The target was a DUF6869 domain-containing protein from Gammaproteobacteria.

Target sequence: MENNSYKIKTDELSKEWIEAYTNEESNDVDLHWAIEYVIELAYKSNYDELWKFIKHTYQQDILQKIISILAAGPMEDLLLKAGEQYIDDIKELARKYPKFNYLLGGVWQNYISADVWMRVLKARNEAW

Starting nanobody, numbered sequentially rather than by an antibody scheme: EVQLVESGGGLVQAGGSLRLSCVASGITVSNRNMAWYRQPPGNERDWVATIRRYGTAYADSVKGRFTVSRDNAKNTLYLQMNSLEPEDTATYYCWDYRKNIWGQGTLVTVSS

Here is the predicted structure of the unmutated complex.
Amino acid sequence: MENNSYKIKTDELSKEWIEAYTNEESNDVDLHWAIEYVIELAYKSNYDELWKFIKHTYQQDILQKIISILAAGPMEDLLLKAGEQYIDDIKELARKYPKFNYLLGGVWQNYISADVWMRVLKARNEAW
Amino acid sequence: EVQLVESGGGLVQAGGSLRLSCVASGITVSNRNMAWYRQPPGNERDWVATIRRYGTAYADSVKGRFTVSRDNAKNTLYLQMNSLEPEDTATYYCWDYRKNIWGQGTLVTVSS
């Protein structure tokens, strides 16, 4: 059964996801629905929606903390699970847009394939 | 309203030095992610250096020759460029990560 939140517009999801991490009170035992939704995009192979979410969210006026989470979570998930499919688009965005290039600086290899990882390293200006 | 204004460019002989300035208004440069880029004539913009709250990073082509820094009291970002080479000829821009804005640029010409 598909989740009703599957119909959420990308800009609305992005705003709620950012707000969830901005208003972090660690006394909640449950994840915020937007965080769970984005995690499920990777698990359910909804890579096109995950990619749209990443592309919208990195552009927002967000703090270092938030872009770090975007890099280490959704961006790494996309690269791990679908990296070969998206790496050419990722390379092009990193050349054209400094803010996207900066996002890649927070990505770690972890279990990303050696081939995709080498392409990430070539595309980005710096690690941070 | 946020503005970045670069200055300090000019004509310099190879081996010389220049210091570029980027004066910010509408934001405080303190602790911000900011960067210098350059655009050589007829080419794409290339990354030069980044300054973050807790570090700096440099393109391989400028390591050891260029230094990025900031003066919080003057709300200004600097790029000290030493041992300049003709290949450093470009328009230099400062960039703010958070606001995703550029300055107008300042031209550096390095002659042999």

Every structure and binding outcome described here was predicted by computation, and none was measured.

The first mutant, p.Arg52Asp, underperformed the starting design in silico. It reversed a charge in the binder's CDR2 loop. Neither protein could be placed reliably on the target, so no contact explained the result. The starting design remained the template, the best design so far and the basis for the next mutant.

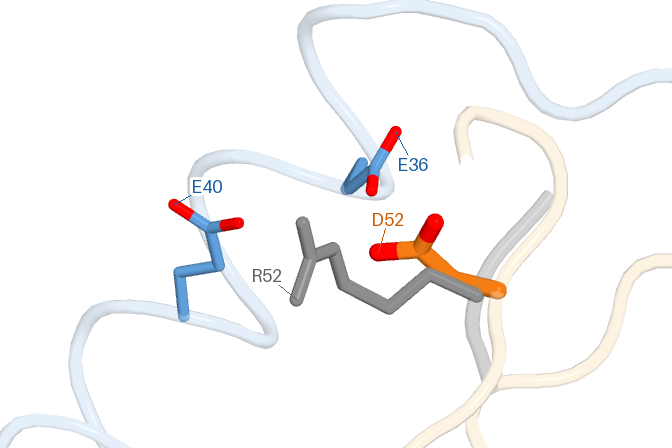
The p.Arg52Asp change, with the old binder overlaid on the new pose, the old side chain gray, the new one orange and target Glu36 and Glu40 blue. In every panel, a dashed line is a polar contact in that particular model; the text follows the consensus of the predictions, so the two can differ.

For p.Thr50Arg, also in CDR2, the predicted effect was negative. A small hydroxyl-bearing side chain became long and positively charged, but the binding mode was uncertain before and after, leaving the cause unknown.

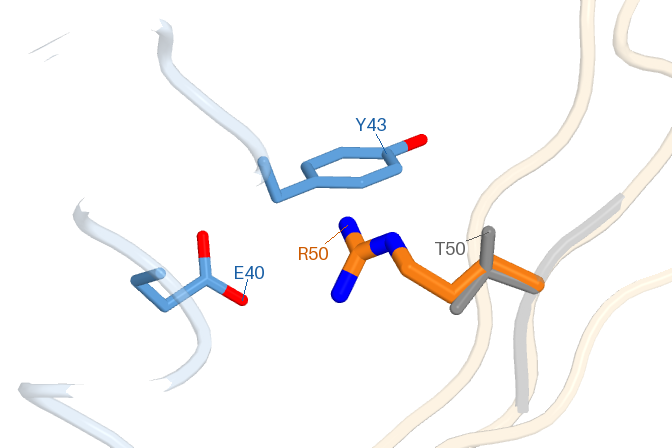
The p.Thr50Arg change with target Glu40 and Tyr43, the old binder overlaid on the new pose.

The CDR2 change p.Tyr54Arg was roughly neutral in silico. The tyrosine had no dependable placement, and the arginine formed no consistent contact with the target. The template stayed as it was.

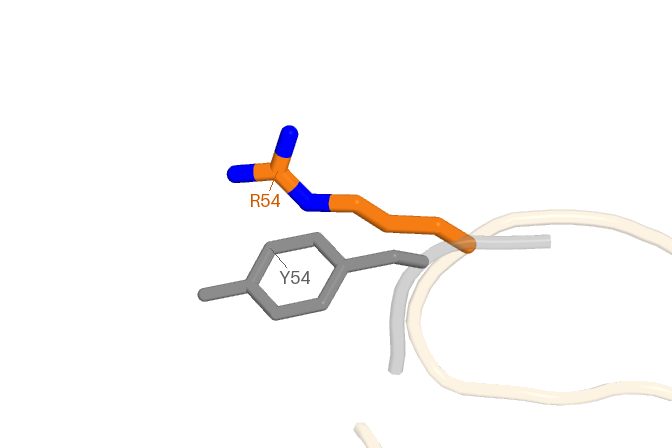
The p.Tyr54Arg change, with no target residue close enough to draw.

With p.Thr50Pro, the binder underperformed in silico. Proline removes a hydroxyl and a backbone hydrogen-bond donor, which might have disturbed the start of CDR2, although there was no trustworthy complex to support that inference.

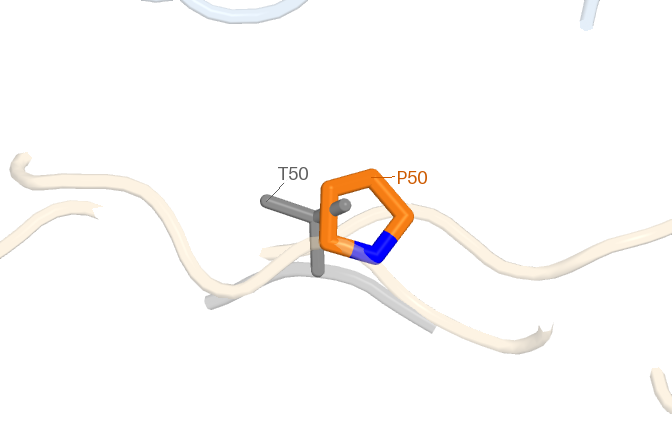
The p.Thr50Pro change, with the old binder overlaid on the new pose and no target residue nearby.

The predicted effect of p.Arg53Glu was positive, and this mutant became the template. The binder now had a definable position on the target, yet Glu53, in CDR2, made no persistent contact there. The benefit may have been indirect, perhaps through reduced repulsion beside the binder's own Arg52.

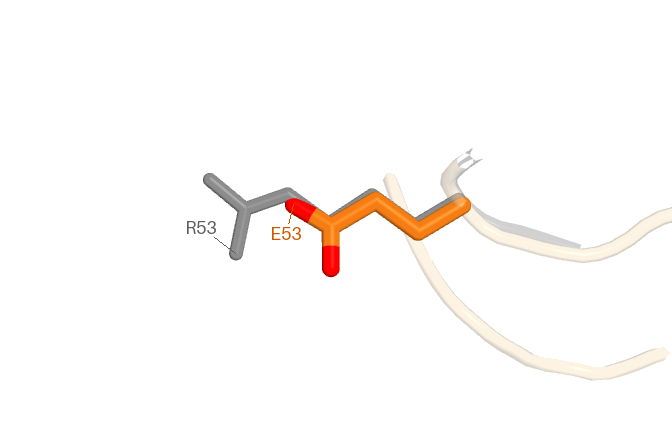
The p.Arg53Glu change, with no target residue within drawing range.

Made on this template, p.Arg52Gly underperformed by a wide margin in silico. Binder Arg52 had rested against target Tyr102 and Trp128 while forming a salt bridge with target Glu126. Arginine suits such a site because its flat, charged tip can meet both aromatic rings and a carboxylate. Glycine offered neither interaction, and the mutant had no reliable placement.

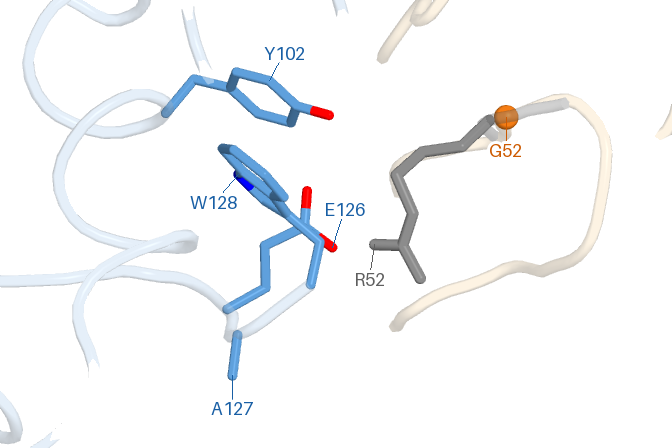
The p.Arg52Gly change overlaid on the earlier pose, with target Tyr102, Glu126 and Trp128.

In CDR3, p.Lys99Trp had a strongly negative predicted effect. The binder's Lys99 had formed a salt bridge with target Asp61. With tryptophan the binding mode became uncertain, plausibly because a bulky neutral ring could not replace that charge pair.

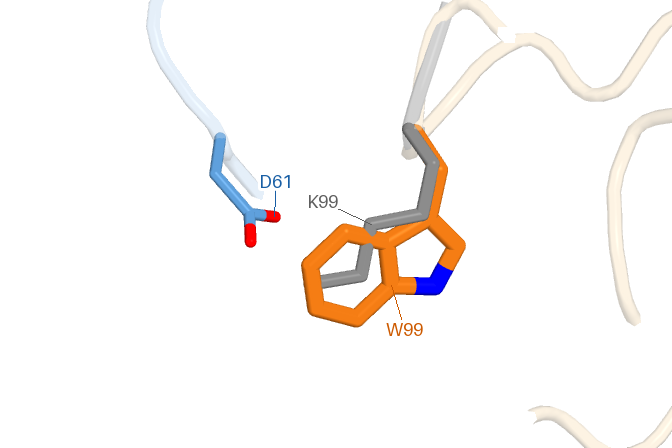
The p.Lys99Trp change overlaid on the earlier pose, beside target Asp61.

The double mutant p.Arg52Lys/p.Asn100Arg greatly underperformed in silico. In the template, Arg52 had engaged target Tyr102, Glu126 and Trp128, while Asn100 in CDR3 had touched the target's own Lys99. The mutant could not be positioned with confidence. Lysine may have fitted the aromatic site poorly, or the new arginine may have repelled the target lysine, but the two effects were not separated.

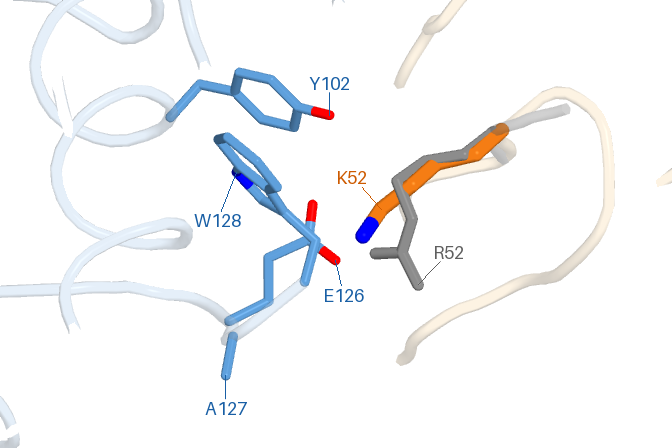
The p.Arg52Lys change overlaid on the earlier pose, with target Tyr102, Glu126 and Trp128.

For p.Asn33Leu/p.Arg52Asn, the predicted effect was large and negative. Asn33 in CDR1 had lain against target Tyr102 and hydrogen-bonded to it. Leucine's side chain cannot make that bond, and a short, neutral Asn52 cannot reproduce arginine's salt bridge to target Glu126. No convincing complex emerged, and either change could have contributed.

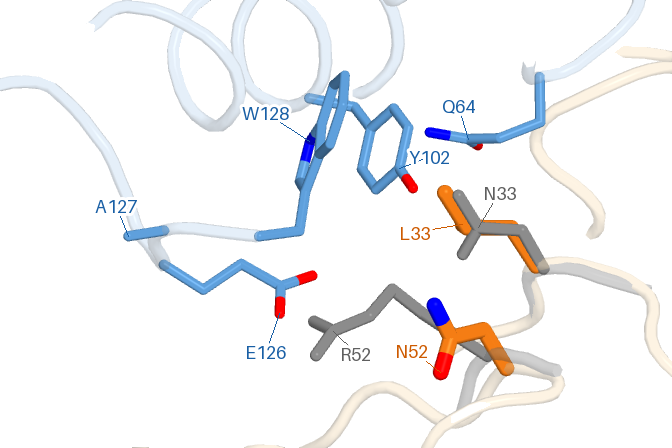
The p.Asn33Leu/p.Arg52Asn changes overlaid on the earlier pose, with target Gln64, Tyr102, Glu126 and Trp128.

The double mutant p.Asn33Ile/p.Tyr97Met outperformed the template in silico. Binder Ile33 gave up the hydrogen bond to target Tyr102 but stayed against that residue and also reached target Gln64. In CDR3, Met97 kept tyrosine's contacts with target Ile67, Lys99 and Tyr102 and added a backbone hydrogen bond to that lysine. Nonpolar side chains may have settled more snugly on this partly hydrophobic surface, though neither change could be credited alone. Both were carried forward.

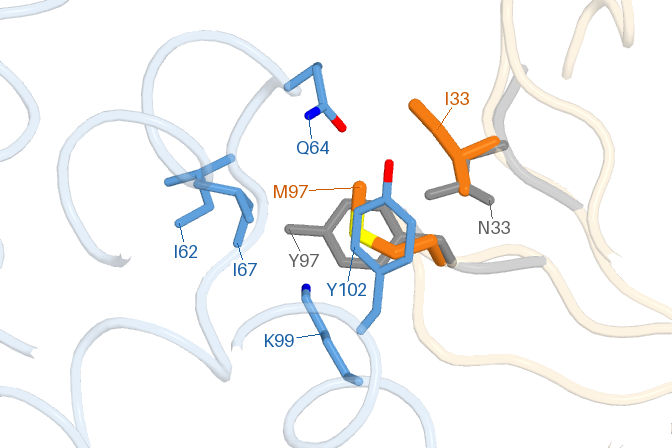
The p.Asn33Ile/p.Tyr97Met changes with target Gln64, Ile67, Lys99 and Tyr102.

Next, p.Ile33Asn/p.Met97Trp markedly underperformed in silico. The restored Asn33 hydrogen-bonded to target Gln64 and Tyr102, and Trp97 retained methionine's contacts. However, the binder shifted, and its Arg52 no longer lay against target Tyr102. The large indole, the loss of isoleucine or both may have displaced it. Extra hydrogen bonds were evidently no guarantee of a better design.

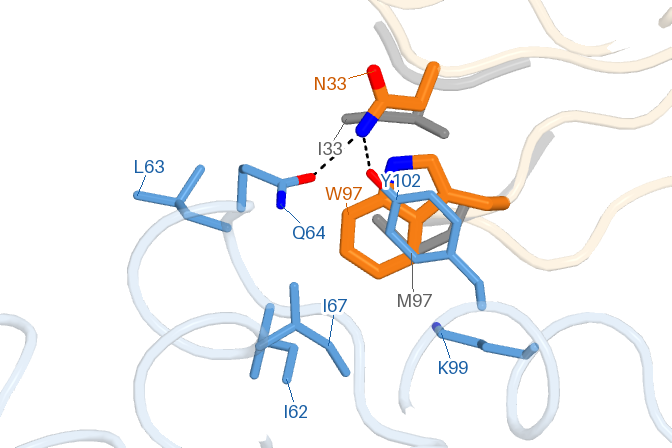
The p.Ile33Asn/p.Met97Trp changes with target Gln64, Ile67, Lys99 and Tyr102.

The predicted effect of p.Thr50Lys was strongly negative. Binder Thr50 had sat against target Glu126 and hydrogen-bonded to it. Lysine might seem a natural partner for glutamate, but the mutant lacked a dependable binding mode. The position probably had room for a short polar group and too little for a long one.

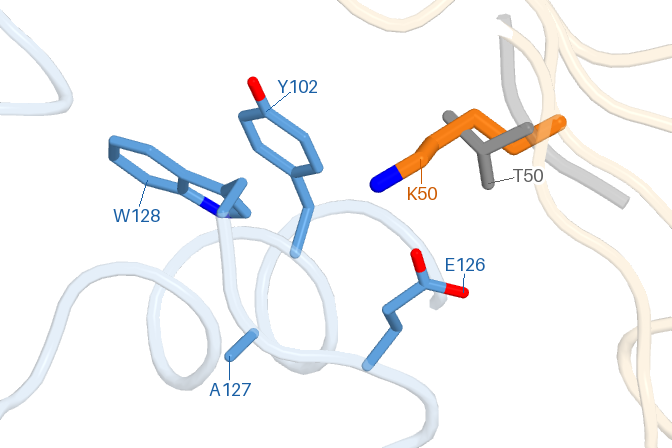
The p.Thr50Lys change with target Tyr102, Glu126, Ala127 and Trp128.

With p.Ile33His/p.Thr50Asn, the binder underperformed substantially in silico. His33 still touched target Tyr102 but lost target Gln64. Asn50 preserved both the contact and the hydrogen bond with target Glu126, yet the binder's framework Trp47 lost touch with that glutamate. Poorer fit at either site could have been responsible.

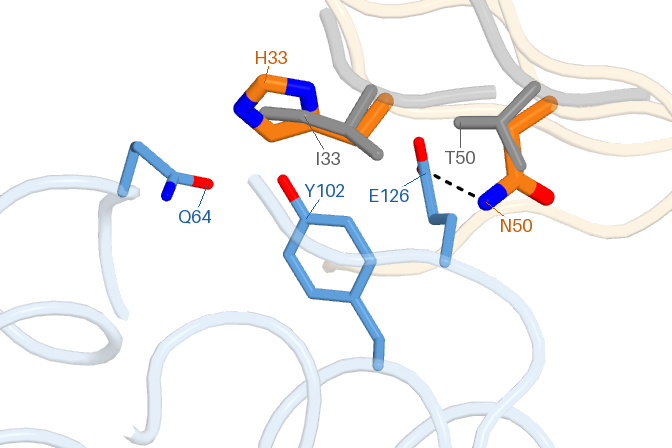
The p.Ile33His/p.Thr50Asn changes with target Gln64, Tyr102 and Glu126.

The pair p.Ala57Phe/p.Asn100Val had a large negative predicted effect. Ala57 in CDR2 had been tucked against target Glu126, and Asn100 against target Lys99, whereas the mutant could not be placed reliably. A phenyl ring may have crowded the glutamate, and valine offered the lysine no polar partner, but their separate costs were unknown.

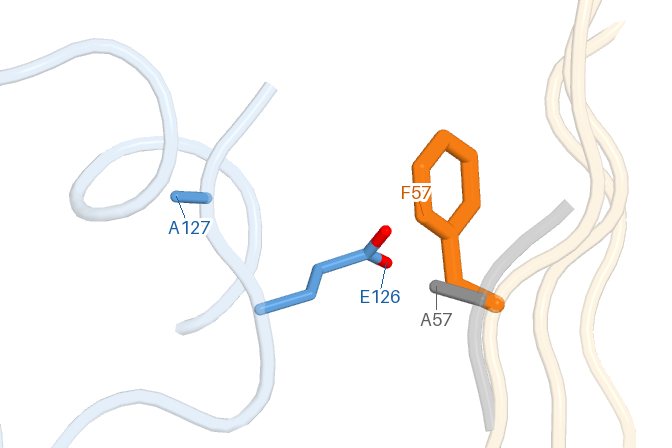
The p.Ala57Phe change overlaid on the earlier pose, with target Glu126 and Ala127.

The pair p.Tyr54Arg/p.Met97Phe outperformed the template in silico, and both changes were kept. Binder position 54 made no lasting target contact with either residue. Phe97 retained the contacts with target Ile67, Lys99 and Tyr102, including the backbone hydrogen bond to the lysine. A rigid nonpolar ring may have filled this patch better than flexible methionine. The earlier neutral result for p.Tyr54Arg pointed toward Phe97 as the cause, but it came from a different template and did not settle the matter.

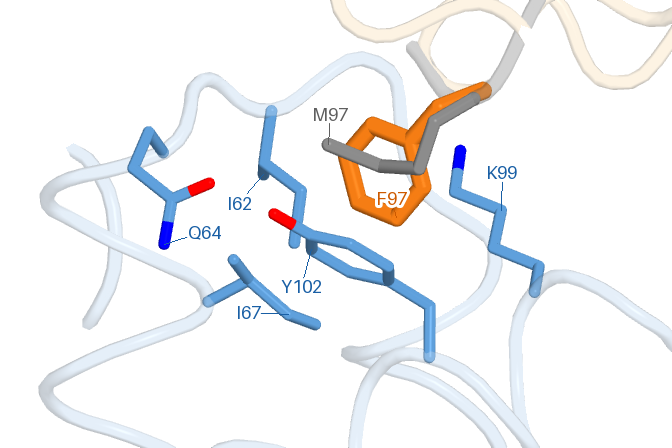
The p.Met97Phe change with target Ile62, Gln64, Ile67, Lys99 and Tyr102.

On its own, p.Arg52Lys underperformed the new template in silico. Lysine maintained the salt bridge to target Glu126 and the contact with target Tyr102, but lost target Trp128. This suggested that charge was only part of arginine's contribution, and that its broad guanidinium group helped it span both aromatic residues.

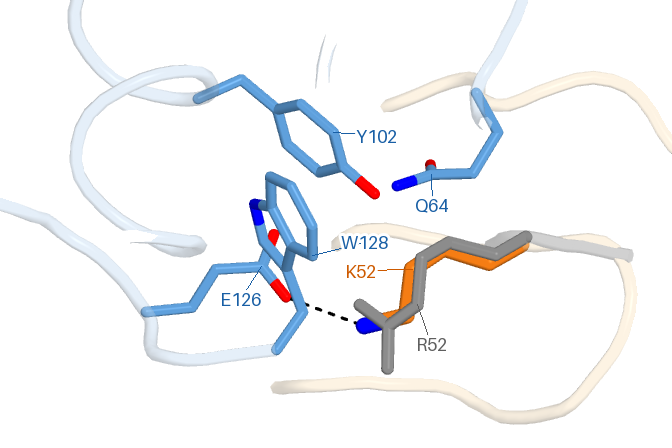
The p.Arg52Lys change with target Gln64, Tyr102, Glu126 and Trp128.

For p.Ile33Leu, the predicted effect was sharply negative. Leucine touched target Gln64 and Tyr102 as isoleucine had, and binder Arg98 even gained a contact with target Ile62, so the contacts did not explain the drop. Since these side chains differ only in their branching, exact shape probably mattered.

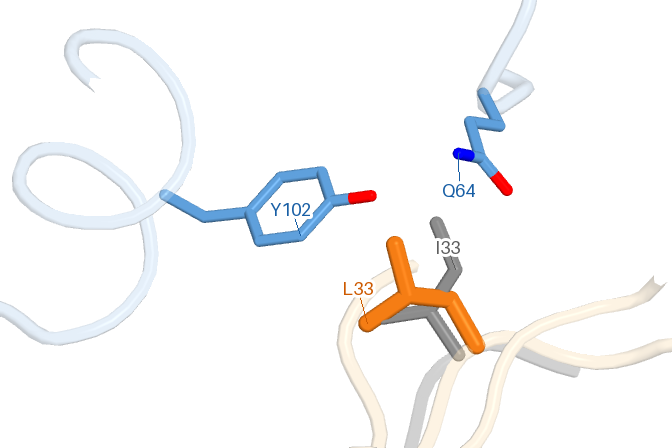
The p.Ile33Leu change with target Gln64 and Tyr102.

The CDR3 mutant p.Phe97Gly heavily underperformed the template in silico. Binder Phe97 had nestled against target Ile67, Lys99 and Tyr102, with a backbone hydrogen bond to that lysine. With glycine, the binder's position on the target became uncertain. Removing the ring probably left this patch uncovered, and glycine's flexibility may also have loosened the loop.

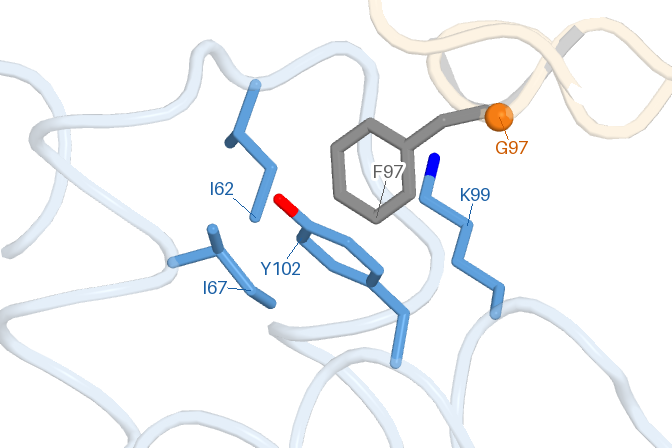
The p.Phe97Gly change overlaid on the earlier pose, with target Ile62, Ile67, Lys99 and Tyr102.

For p.Asn100Asp, the predicted effect was positive, and the change joined the template. Both side chains lay against target Lys99. Aspartate added a negative charge with almost the same shape, so attraction to the lysine was a reasonable explanation, although no salt bridge between them appeared in the model.

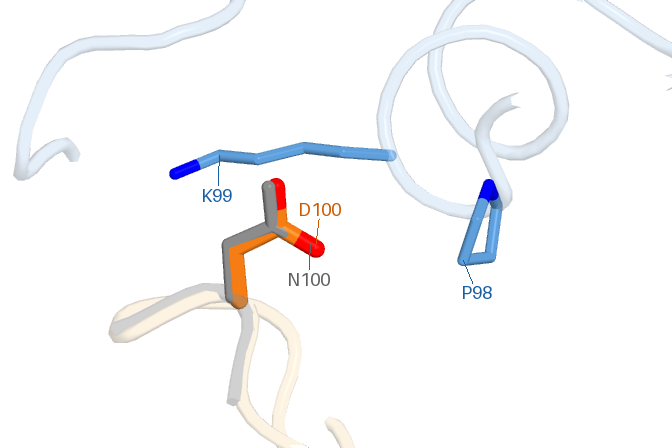
The p.Asn100Asp change with target Pro98 and Lys99.

That mutant was the best design overall. It carried p.Asn33Ile/p.Arg53Glu/p.Tyr54Arg/p.Tyr97Phe/p.Asn100Asp, far outperformed the starting nanobody in silico and had a confidently predicted interface.

Final sequence: EVQLVESGGGLVQAGGSLRLSCVASGITVSNRIMAWYRQPPGNERDWVATIRERGTAYADSVKGRFTVSRDNAKNTLYLQMNSLEPEDTATYYCWDFRKDIWGQGTLVTVSS

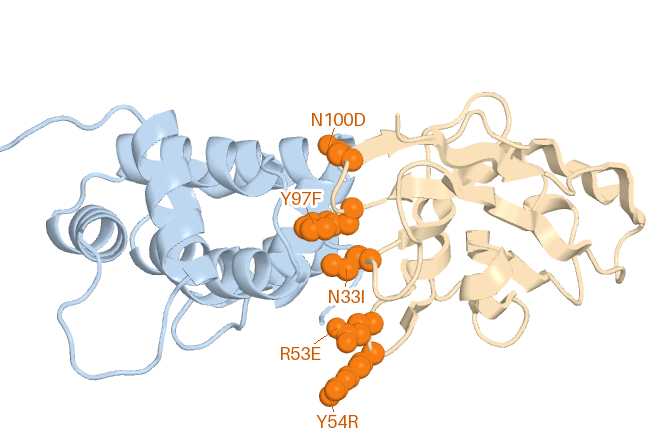
The whole final complex, with the target pale blue, the binder pale orange and the side chains that differ from the start as orange spheres.

Taken together, the predictions favored a binder that surrounded target Tyr102 with well-fitted side chains and matched the nearby charges. At binder position 33 they preferred isoleucine, against target Gln64 and Tyr102. At 97 they preferred a sizeable nonpolar residue, with phenylalanine in the best design, against target Ile67, Lys99 and Tyr102. Around target Glu126 they favored a short hydrogen-bonding Thr50, probably a small Ala57, and Arg52, which also reached target Trp128. In CDR3 they favored a positive Lys99 facing target Asp61 and a negative Asp100 beside target Lys99. Binder Glu53 helped without a consistent contact, while Arg54 showed no benefit of its own.

Other binder residues contributed to the modelled interface but were never varied. In CDR3, Arg98 formed a salt bridge with target Asp61 and a backbone hydrogen bond to target Lys99, and Trp95 met target Pro98 and Lys99. From the framework, Tyr37 and Trp102 also touched target Pro98, Tyr37 and Trp47 engaged target Asn125, and Glu44 paired with target Arg95.

The predictions disfavored every tested replacement of binder Arg52, long basic residues or proline at 50, glycine at 97, tryptophan at 99 and even leucine at 33. Histidine or asparagine at 33, asparagine at 50, phenylalanine at 57, tryptophan at 97 and arginine or valine at 100 also looked worth avoiding, though each was introduced only alongside another change.